The target is a transcriptional regulator domain-containing protein from unclassified Nocardioides.

Target sequence, possibly a single domain: MQDVRLDPDTRRTWRGSEEIVLSHKEFELVYALMCRAGDIVSRDELMRDVWQTTFWTSSKTIDVHLGWVRRKLGDDSRHPRLITTIRGHGLRFETEDQTS

Starting nanobody binder, numbered sequentially along the chain: QVQLVESGGGLVQAGGSLRLSCAASGSDSKIYRSGWYRQAPGKQRELVAAIYRDGSTKYADSVKGRFTISRDNAKNTVYLQMNSLKPGDTAVYYCNLLAQYKGILELYWGQGTQVTVSS

This is the structural model for those sequences.
């Protein structure tokens, strides 16, 4: 099972026993995805829920933050993944470790 | 530490009904999201139904109108009422909770309960 743990009151994050320092938007991205774990969350939903905007000039805002989150949490698309990109549909926080 | 106890699975004829329950141990846990997932042999695990903290719900298209997710916050229990069951609903059903325990929010899974629908 994924071992990501959050404290939403203090905005602290852990992977296993290691605390991971996330920016405000990185935390909100993880939180939004984790609240819908196993479900595909569209980029439109994430822009609305995390960035509070229906106007977006580029979907790259989410992808940049996703890249930072993946690096900080040790997620890699070639190994078990925490957050999977579903092309054309959105992002999914995985409920199980994925073995490639 | 939160532990989940699933119950209510079994063998049922097509057209029948089952009610799944998922009770969270730990009287001071706070549930942020509850869901039921299912996995048939050789298939990926899929979301069946979810209920969020604000009470809103989501259902897979294949179960919409037949299944109802609900919760009892006083008992820390989540239910899945499954009506008009079809052989295609045969799967292991898993309860999943996003729960806060002693300030820490994390995902918890049940061990799964088998639902088998005979024609």
């Amino acid at each position: 099972m994924q071992d990501v743990r959050l404290d939403p009151d203090t905005r602290r994050t852990w992977r296993g026993s290691e605390e991971i320092v996330l920016s405000h938007k990185e935390f909100e991205l993880v939180y939004a995805l984790m609240c819908r774990a196993g479900d595909i969350v569209s980029r439109d939903e994430l822009m609305r829920d995390v960035w509070q905007t229906t106007f977006w000039t580029s979907s790259k805002t989410i992808d940049v933050h996703l890249g930072w989150v993946r690096r900080k949490l040790g997620d890699d698309s070639r190994h078990p993944r925490l957050i999977t990109t579903i092309r054309g549909h959105g992002l999914r926080f995985e409920t199980e470790d994925q073995t490639s | 530490q939160v532990q989940l106890v699933e119950s209510g699975g079994g063998l049922v004829q097509a057209g029948g009904s089952l009610r799944l329950s998922c009770a969270a141990s730990g009287s001071d846990s706070k549930i942020y999201r509850s869901g039921w997932y299912r996995q048939a042999p050789g298939k990926q695990r899929e979301l069946v139904a979810a209920i969020y903290r604000d009470g809103s719900t989501k259902y897979a298209d294949s179960v919409k109108g037949r299944f109802t997710i609900s919760r009892d916050n006083a008992k820390n229990t989540v239910y899945l009422q499954m009506n008009s069951l079809k052989p295609g609903d045969t799967a292991v059903y898993y309860c999943n909770l996003l729960a806060q325990y002693k300030g820490i929010l994390e995902l918890y899974w049940g061990q799964g309960t088998q639902v088998t629908v005979s024609s």

All structures and effects on binding are computed predictions, and none has been tested experimentally.

Mutating the binder from K to D at position 58 and from L to D at position 105 greatly weakens predicted binding. Originally, K58 in CDR2 forms a salt bridge with target D39, while L105 in CDR3 packs against target L6 and Y31 and shares a backbone hydrogen bond with L6. The variant cannot be placed reliably on the target. Charge repulsion at 58 and a buried charge at 105 are both plausible causes, but their effects are not separated. The starting design remains the running best.

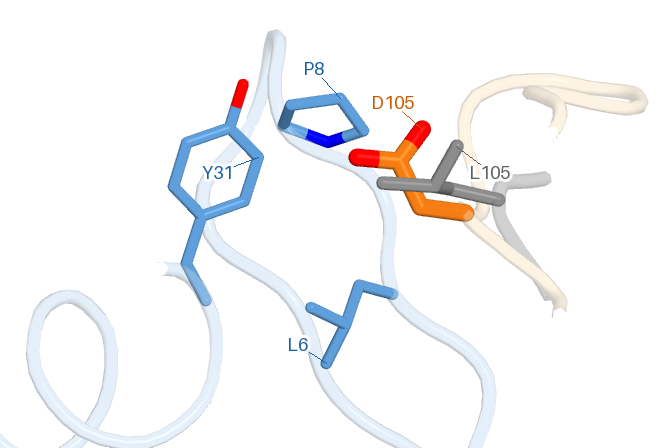
L to D at position 105, overlaid on the earlier pose, with the old side chain gray, the new one orange and target L6, P8 and Y31 blue. Dashes in these pictures mark polar contacts in a single prediction; only those that persist from model to model count as bonds in the text.

Introducing G to R at position 103 gives an improvement in predicted binding. The CDR3 glycine only grazes target L6, D7 and P8, whereas arginine forms a salt bridge with D7. The charge pair may contribute, although simply replacing a flexible glycine could also steady the loop. This variant becomes the running best.

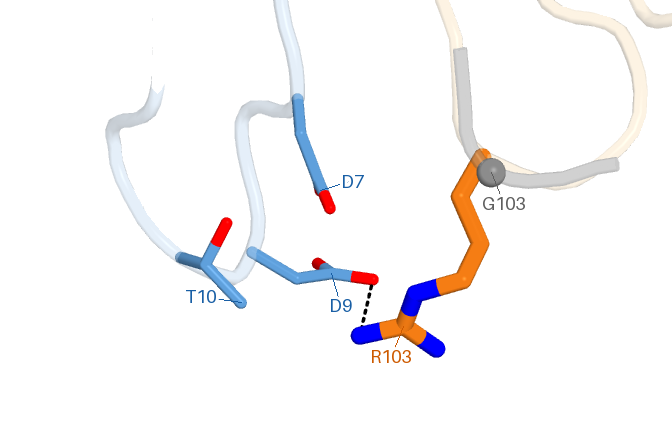
G to R at position 103, with target D7, D9 and T10.

With Y to R at position 52 and I to L at position 104, modeled engagement with the target fades. Y52 in CDR2 lies against target R36 and D39. Arginine still touches R36 but brings like charges together, and a new salt bridge from binder R33 to target D39 apparently does not compensate. In CDR3, leucine retains the isoleucine's contacts with target R5 and W14. Neither mutation can be blamed alone, and both are dropped.

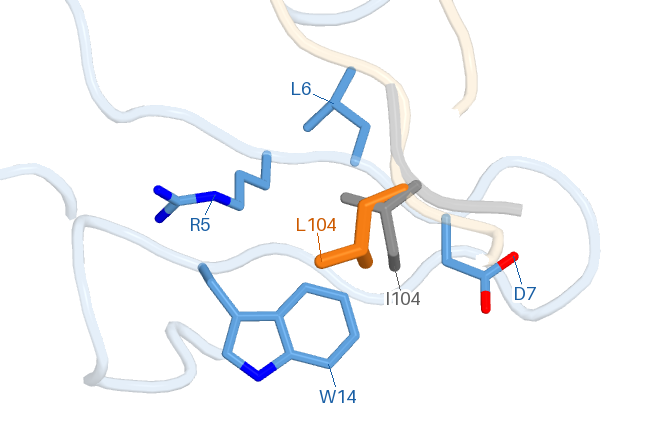
I to L at position 104, with target R5, L6, D7 and W14.

The consequence of Y to V at position 32 is much weaker predicted binding. This CDR1 tyrosine rests on Y31 and C35 of a target helix, and the valine variant has no dependable bound arrangement. A short, branched side chain probably cannot cover the surface that the ring reaches.

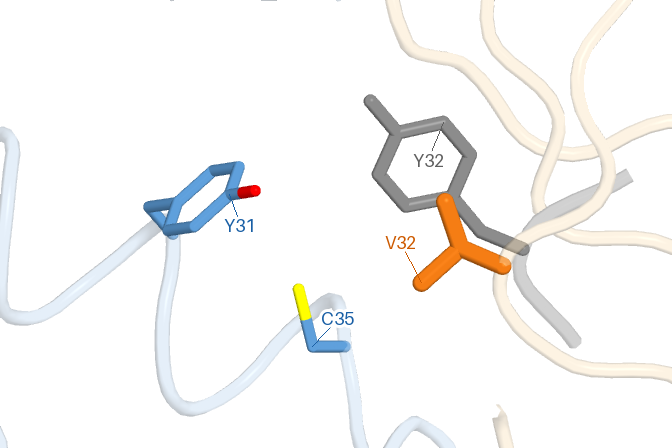
Y to V at position 32, with target Y31 and C35.

Introducing K to N at position 58 brings a decline in predicted binding. Asparagine stays against target D39, but a hydrogen bond replaces the lysine's salt bridge. This suggests that the acidic loop residue prefers a positive partner to a neutral polar one.

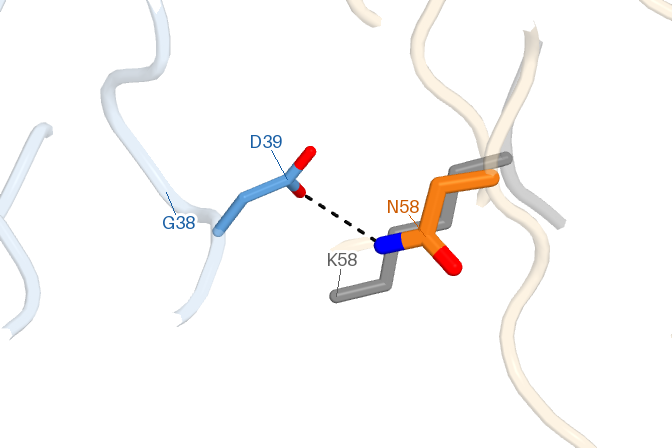
K to N at position 58, with target G38 and D39.

The variant with Y to L at position 32 is expected to engage the target less strongly. Where tyrosine covers target Y31 and C35, leucine merely brushes Y31. Hydrophobic character alone seems insufficient without the reach and flat face of the ring.

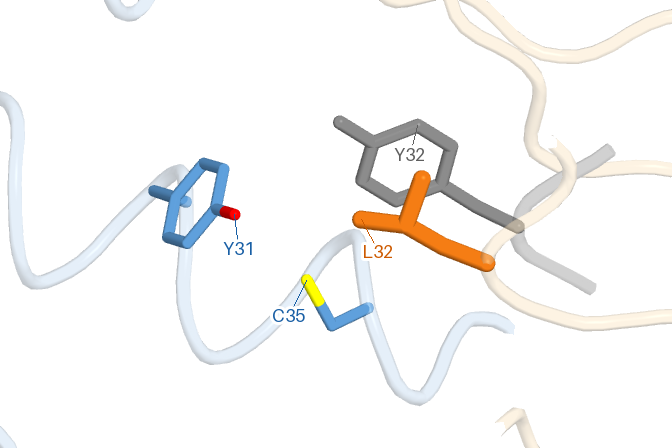
Y to L at position 32, with target Y31 and C35.

Mutating I to E at position 104 results in sharply weakened predicted binding. Isoleucine sits against the target strand residues R5 and W14, and with glutamate no credible complex emerges. Although an acid could in principle pair with R5, the site appears to favor nonpolar contact with the arginine's stem and the tryptophan ring.

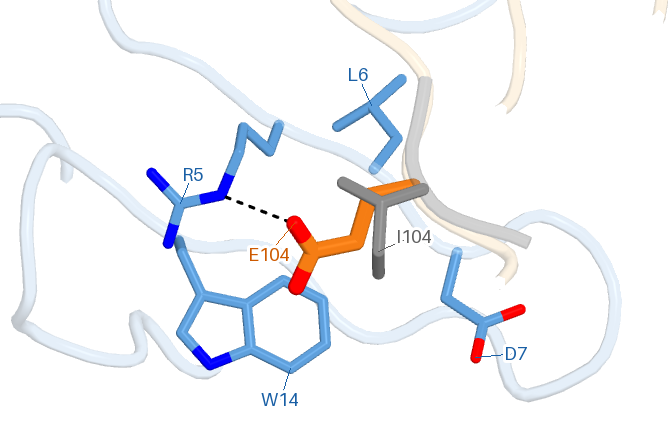
I to E at position 104, with target R5, L6, D7 and W14.

Introducing Y to V at position 52 produces a steep decline in computed binding. The tyrosine's packing against target R36 and D39 disappears, and valine, probably too short, makes no lasting contact in its place. Binder R33 gains a salt bridge with target D39, which does not rescue the variant.

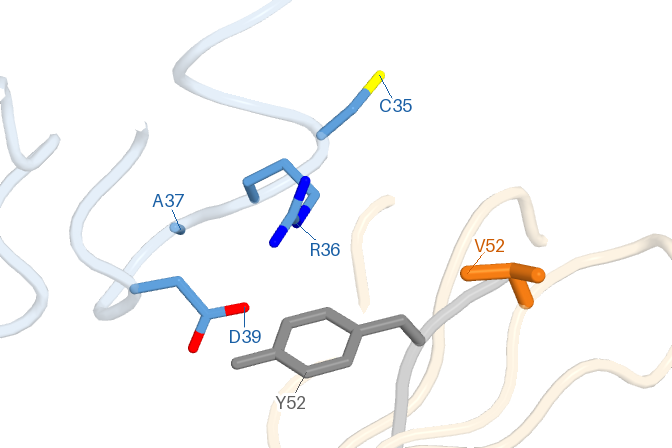
Y to V at position 52, with target C35, R36, A37 and D39.

With R to N at position 33 and E to Q at position 106, predicted engagement intensifies. In CDR1, R33 touches target A37 and hydrogen-bonds to its backbone, while the shorter asparagine bonds to the backbone of target C35. In CDR3, glutamine lies against target R5 as glutamate does. Binder R53 also gains a hydrogen bond to target Y31, and binder R103 settles against target D7. A compact polar residue may fit the helix end better, but neither mutation is tested alone. Both pass into the running best.

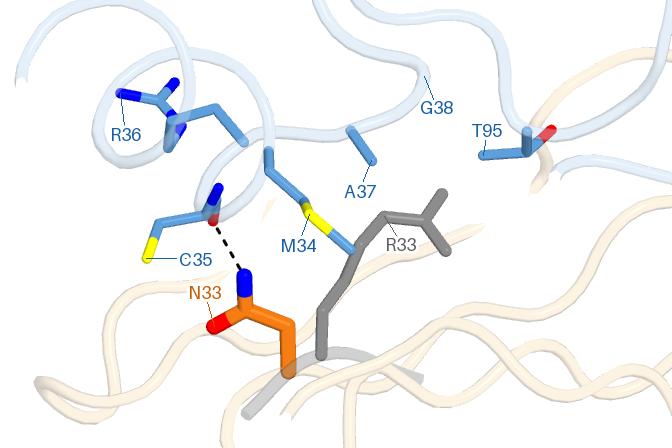
R to N at position 33, with target M34 through G38 and T95.

The consequence of Y to F at position 52 is essentially preserved predicted binding. In the running best, tyrosine contacts target R36 and hydrogen-bonds to target D39. Phenylalanine gives up that bond but packs against both residues, suggesting that the ring matters more than its hydroxyl. Tyrosine is retained.

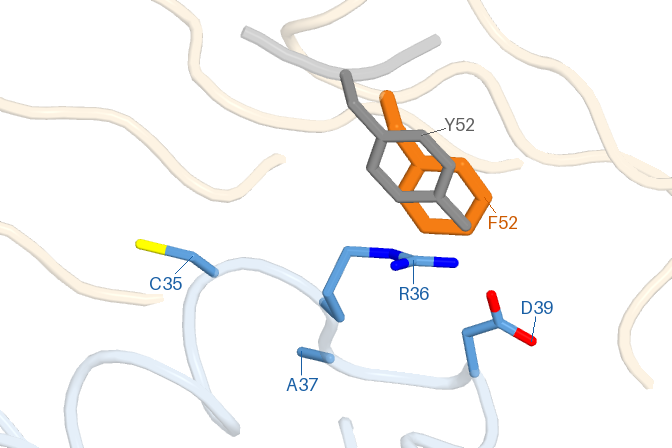
Y to F at position 52, with target C35, R36, A37 and D39.

Introducing L to F at position 105 leads to a large drop in predicted binding. Leucine nestles among target L6, P8 and Y31, with its backbone hydrogen-bonded to that of L6. The phenylalanine variant yields no trustworthy placement. The larger, rigid ring may overfill this site and disturb the backbone pairing.

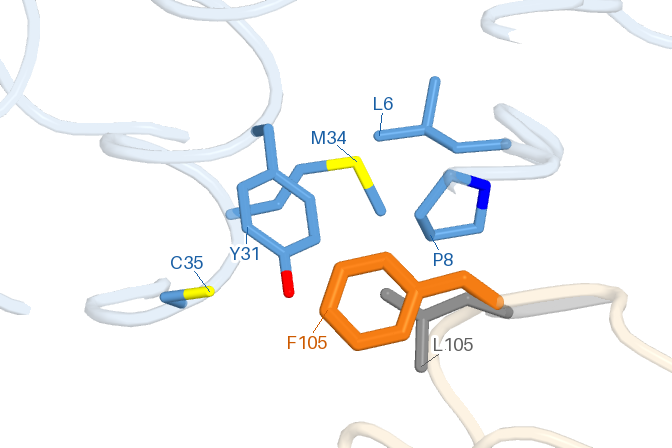
L to F at position 105, with target L6, P8, Y31, M34 and C35.

For the variant with Y to Q at position 52, modeled engagement weakens. Glutamine keeps the contact with target R36 but loses the hydrogen bond to target D39. A flexible amide seems a poor substitute for an aromatic ring that can span both residues.

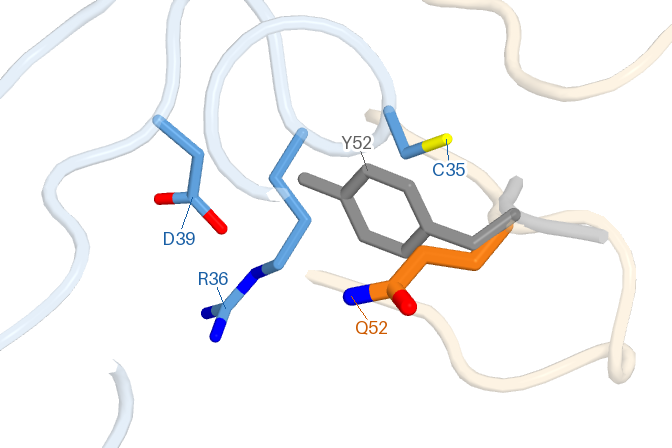
Y to Q at position 52, with target C35, R36 and D39.

The result of Q to W at position 100 is greatly weakened predicted binding. This CDR3 glutamine makes only glancing contact with target P8, yet tryptophan leaves the binding mode uncertain. So slight a contact does not explain the loss, though the added bulk might crowd the interface or reshape the loop.

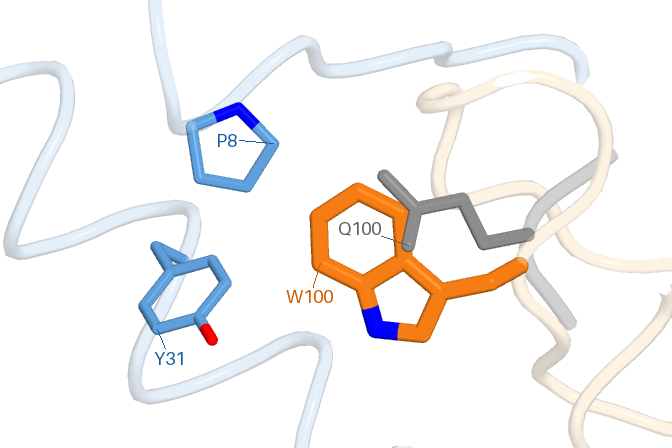
Q to W at position 100, with target P8 and Y31.

Introducing L to F at position 107 yields an improvement in computed binding. This CDR3 leucine contacts target Q2, A37, F93 and T95, and phenylalanine keeps these while also reaching target M34. Elsewhere, binder Y32 regains packing with target C35, binder N33 bonds to the backbone of target M34, and binder L47 meets target G38. Binder Y52 loses its hydrogen bond to target D39, and binder L98 its contact with target C35. The ring plausibly fills a partly hydrophobic recess more completely, and this variant becomes the running best.

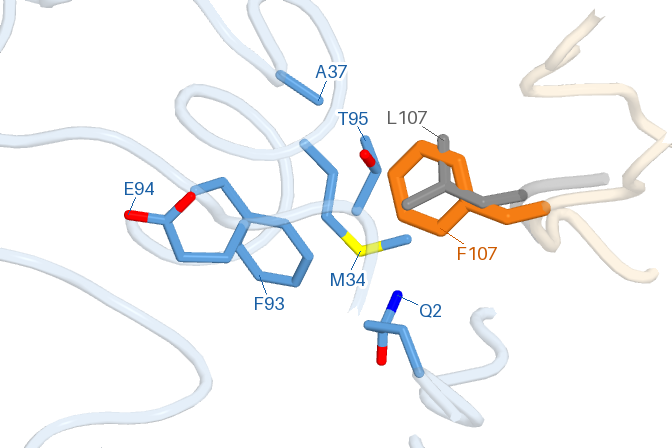
L to F at position 107, with target Q2, M34, A37, F93 and T95.

With R to N at position 103, engagement is predicted to remain about steady. The salt bridge with target D7 is lost, and asparagine only skims target L6 through D9. The charge pair thus appears dispensable in this background, and the earlier gain may owe something to replacing glycine. Arginine stays in the running best.

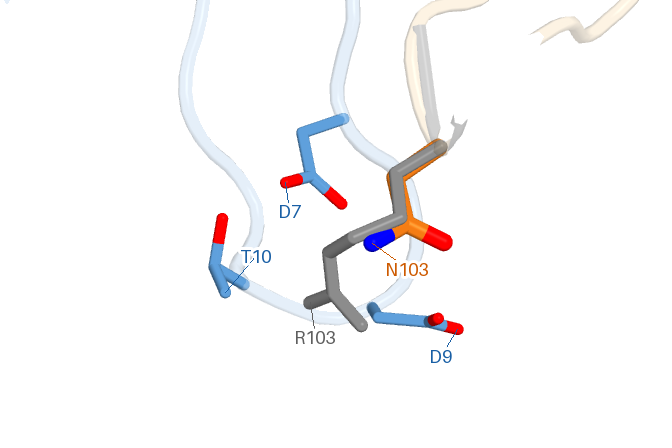
R to N at position 103, with target D7, D9 and T10.

Mutating N to Q at position 96 roughly preserves predicted binding. At the base of CDR3, asparagine scarcely reaches target T95, and glutamine has no persistent contact. There seems to be little interaction to lose, and the mutation is not carried forward.

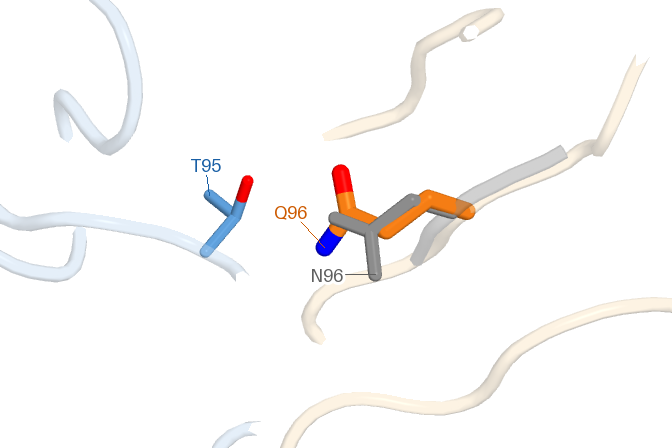
N to Q at position 96, with target T95.

Introducing F to W at position 107 causes a severe decline in predicted binding. Tryptophan still touches target M34 and A37 and adds a hydrogen bond to the M34 backbone, but it gives up target Q2, F93 and T95. Although binder L98 recovers contact with target C35, binder Y32 comes away from target Y31 and C35, and binder N33 loses its bond to target M34. The indole is probably too large to fit without displacing CDR1.

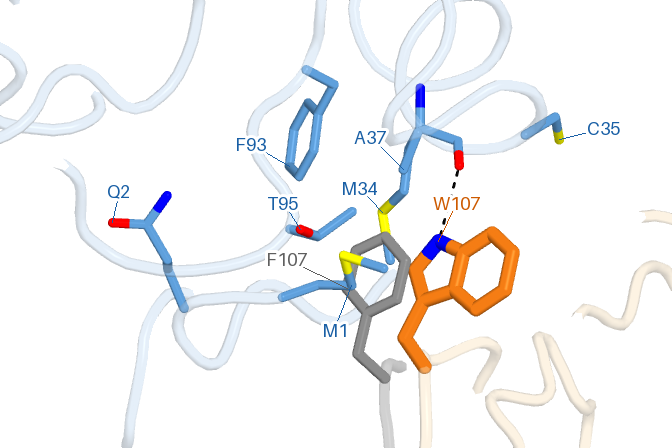
F to W at position 107, with target Q2, M34, C35, A37, F93 and T95.

The variant with A to L at position 99 is expected to engage the target about as well as the running best. Neither residue at this CDR3 position makes sustained contact with the target, which may explain the tolerance. Binder N96 picks up packing against target T95 without evident benefit, and alanine is kept.

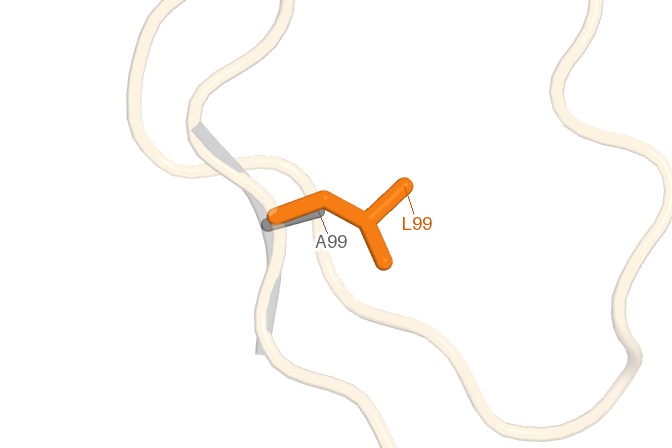
A to L at position 99, with no target residue near enough to be drawn.

The consequence of Y to E at position 52 is far weaker predicted binding. Tyrosine lies against target R36 and D39 and hydrogen-bonds to the backbone of target A37, whereas glutamate places a negative charge beside D39. Binder N33 also loses its bond to target M34 and its packing against target C35, and binder L47 parts from target G38. Repulsion likely compounds the loss of the ring.

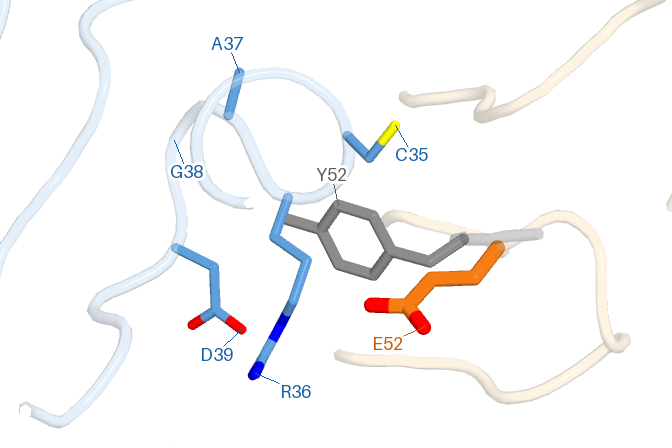
Y to E at position 52, with target C35 through D39.

The best design overall carries R to N at position 33, G to R at position 103, E to Q at position 106 and L to F at position 107. It is predicted to bind far better than the starting design, with a confidently modeled interface.

Final sequence: QVQLVESGGGLVQAGGSLRLSCAASGSDSKIYNSGWYRQAPGKQRELVAAIYRDGSTKYADSVKGRFTISRDNAKNTVYLQMNSLKPGDTAVYYCNLLAQYKRILQFYWGQGTQVTVSS

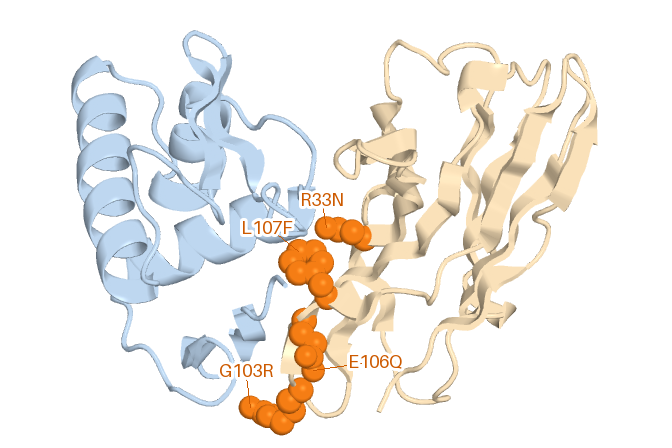
The final complex, with the target pale blue, the binder pale orange and side chains that differ from the start as orange spheres.

The predictions favor a binder with closely fitted nonpolar side chains in CDR3: isoleucine at 104 against target R5 and W14, leucine at 105 among target L6, P8 and Y31, and phenylalanine at 107 beside target M34, A37 and F93. Around the target helix and the following loop, they favor tyrosine at binder position 32, tyrosine or phenylalanine at 52, and a positive lysine at 58 opposite target D39. The neutral amides N33 and Q106 are favored as a pair, while position 103 accepts arginine or asparagine. The binder's framework adds contacts in the final model that no variant probes: Y37 and W109 with target T95, L47 with target G38, and a salt bridge from R45 to target E96.

The predictions disfavor removing the binder's rings at 32 or 52, neutralizing 58, and placing acids at 52, at 104, or at 58 and 105 together. They also argue against excess bulk, namely tryptophan at 100 or 107 and phenylalanine at 105.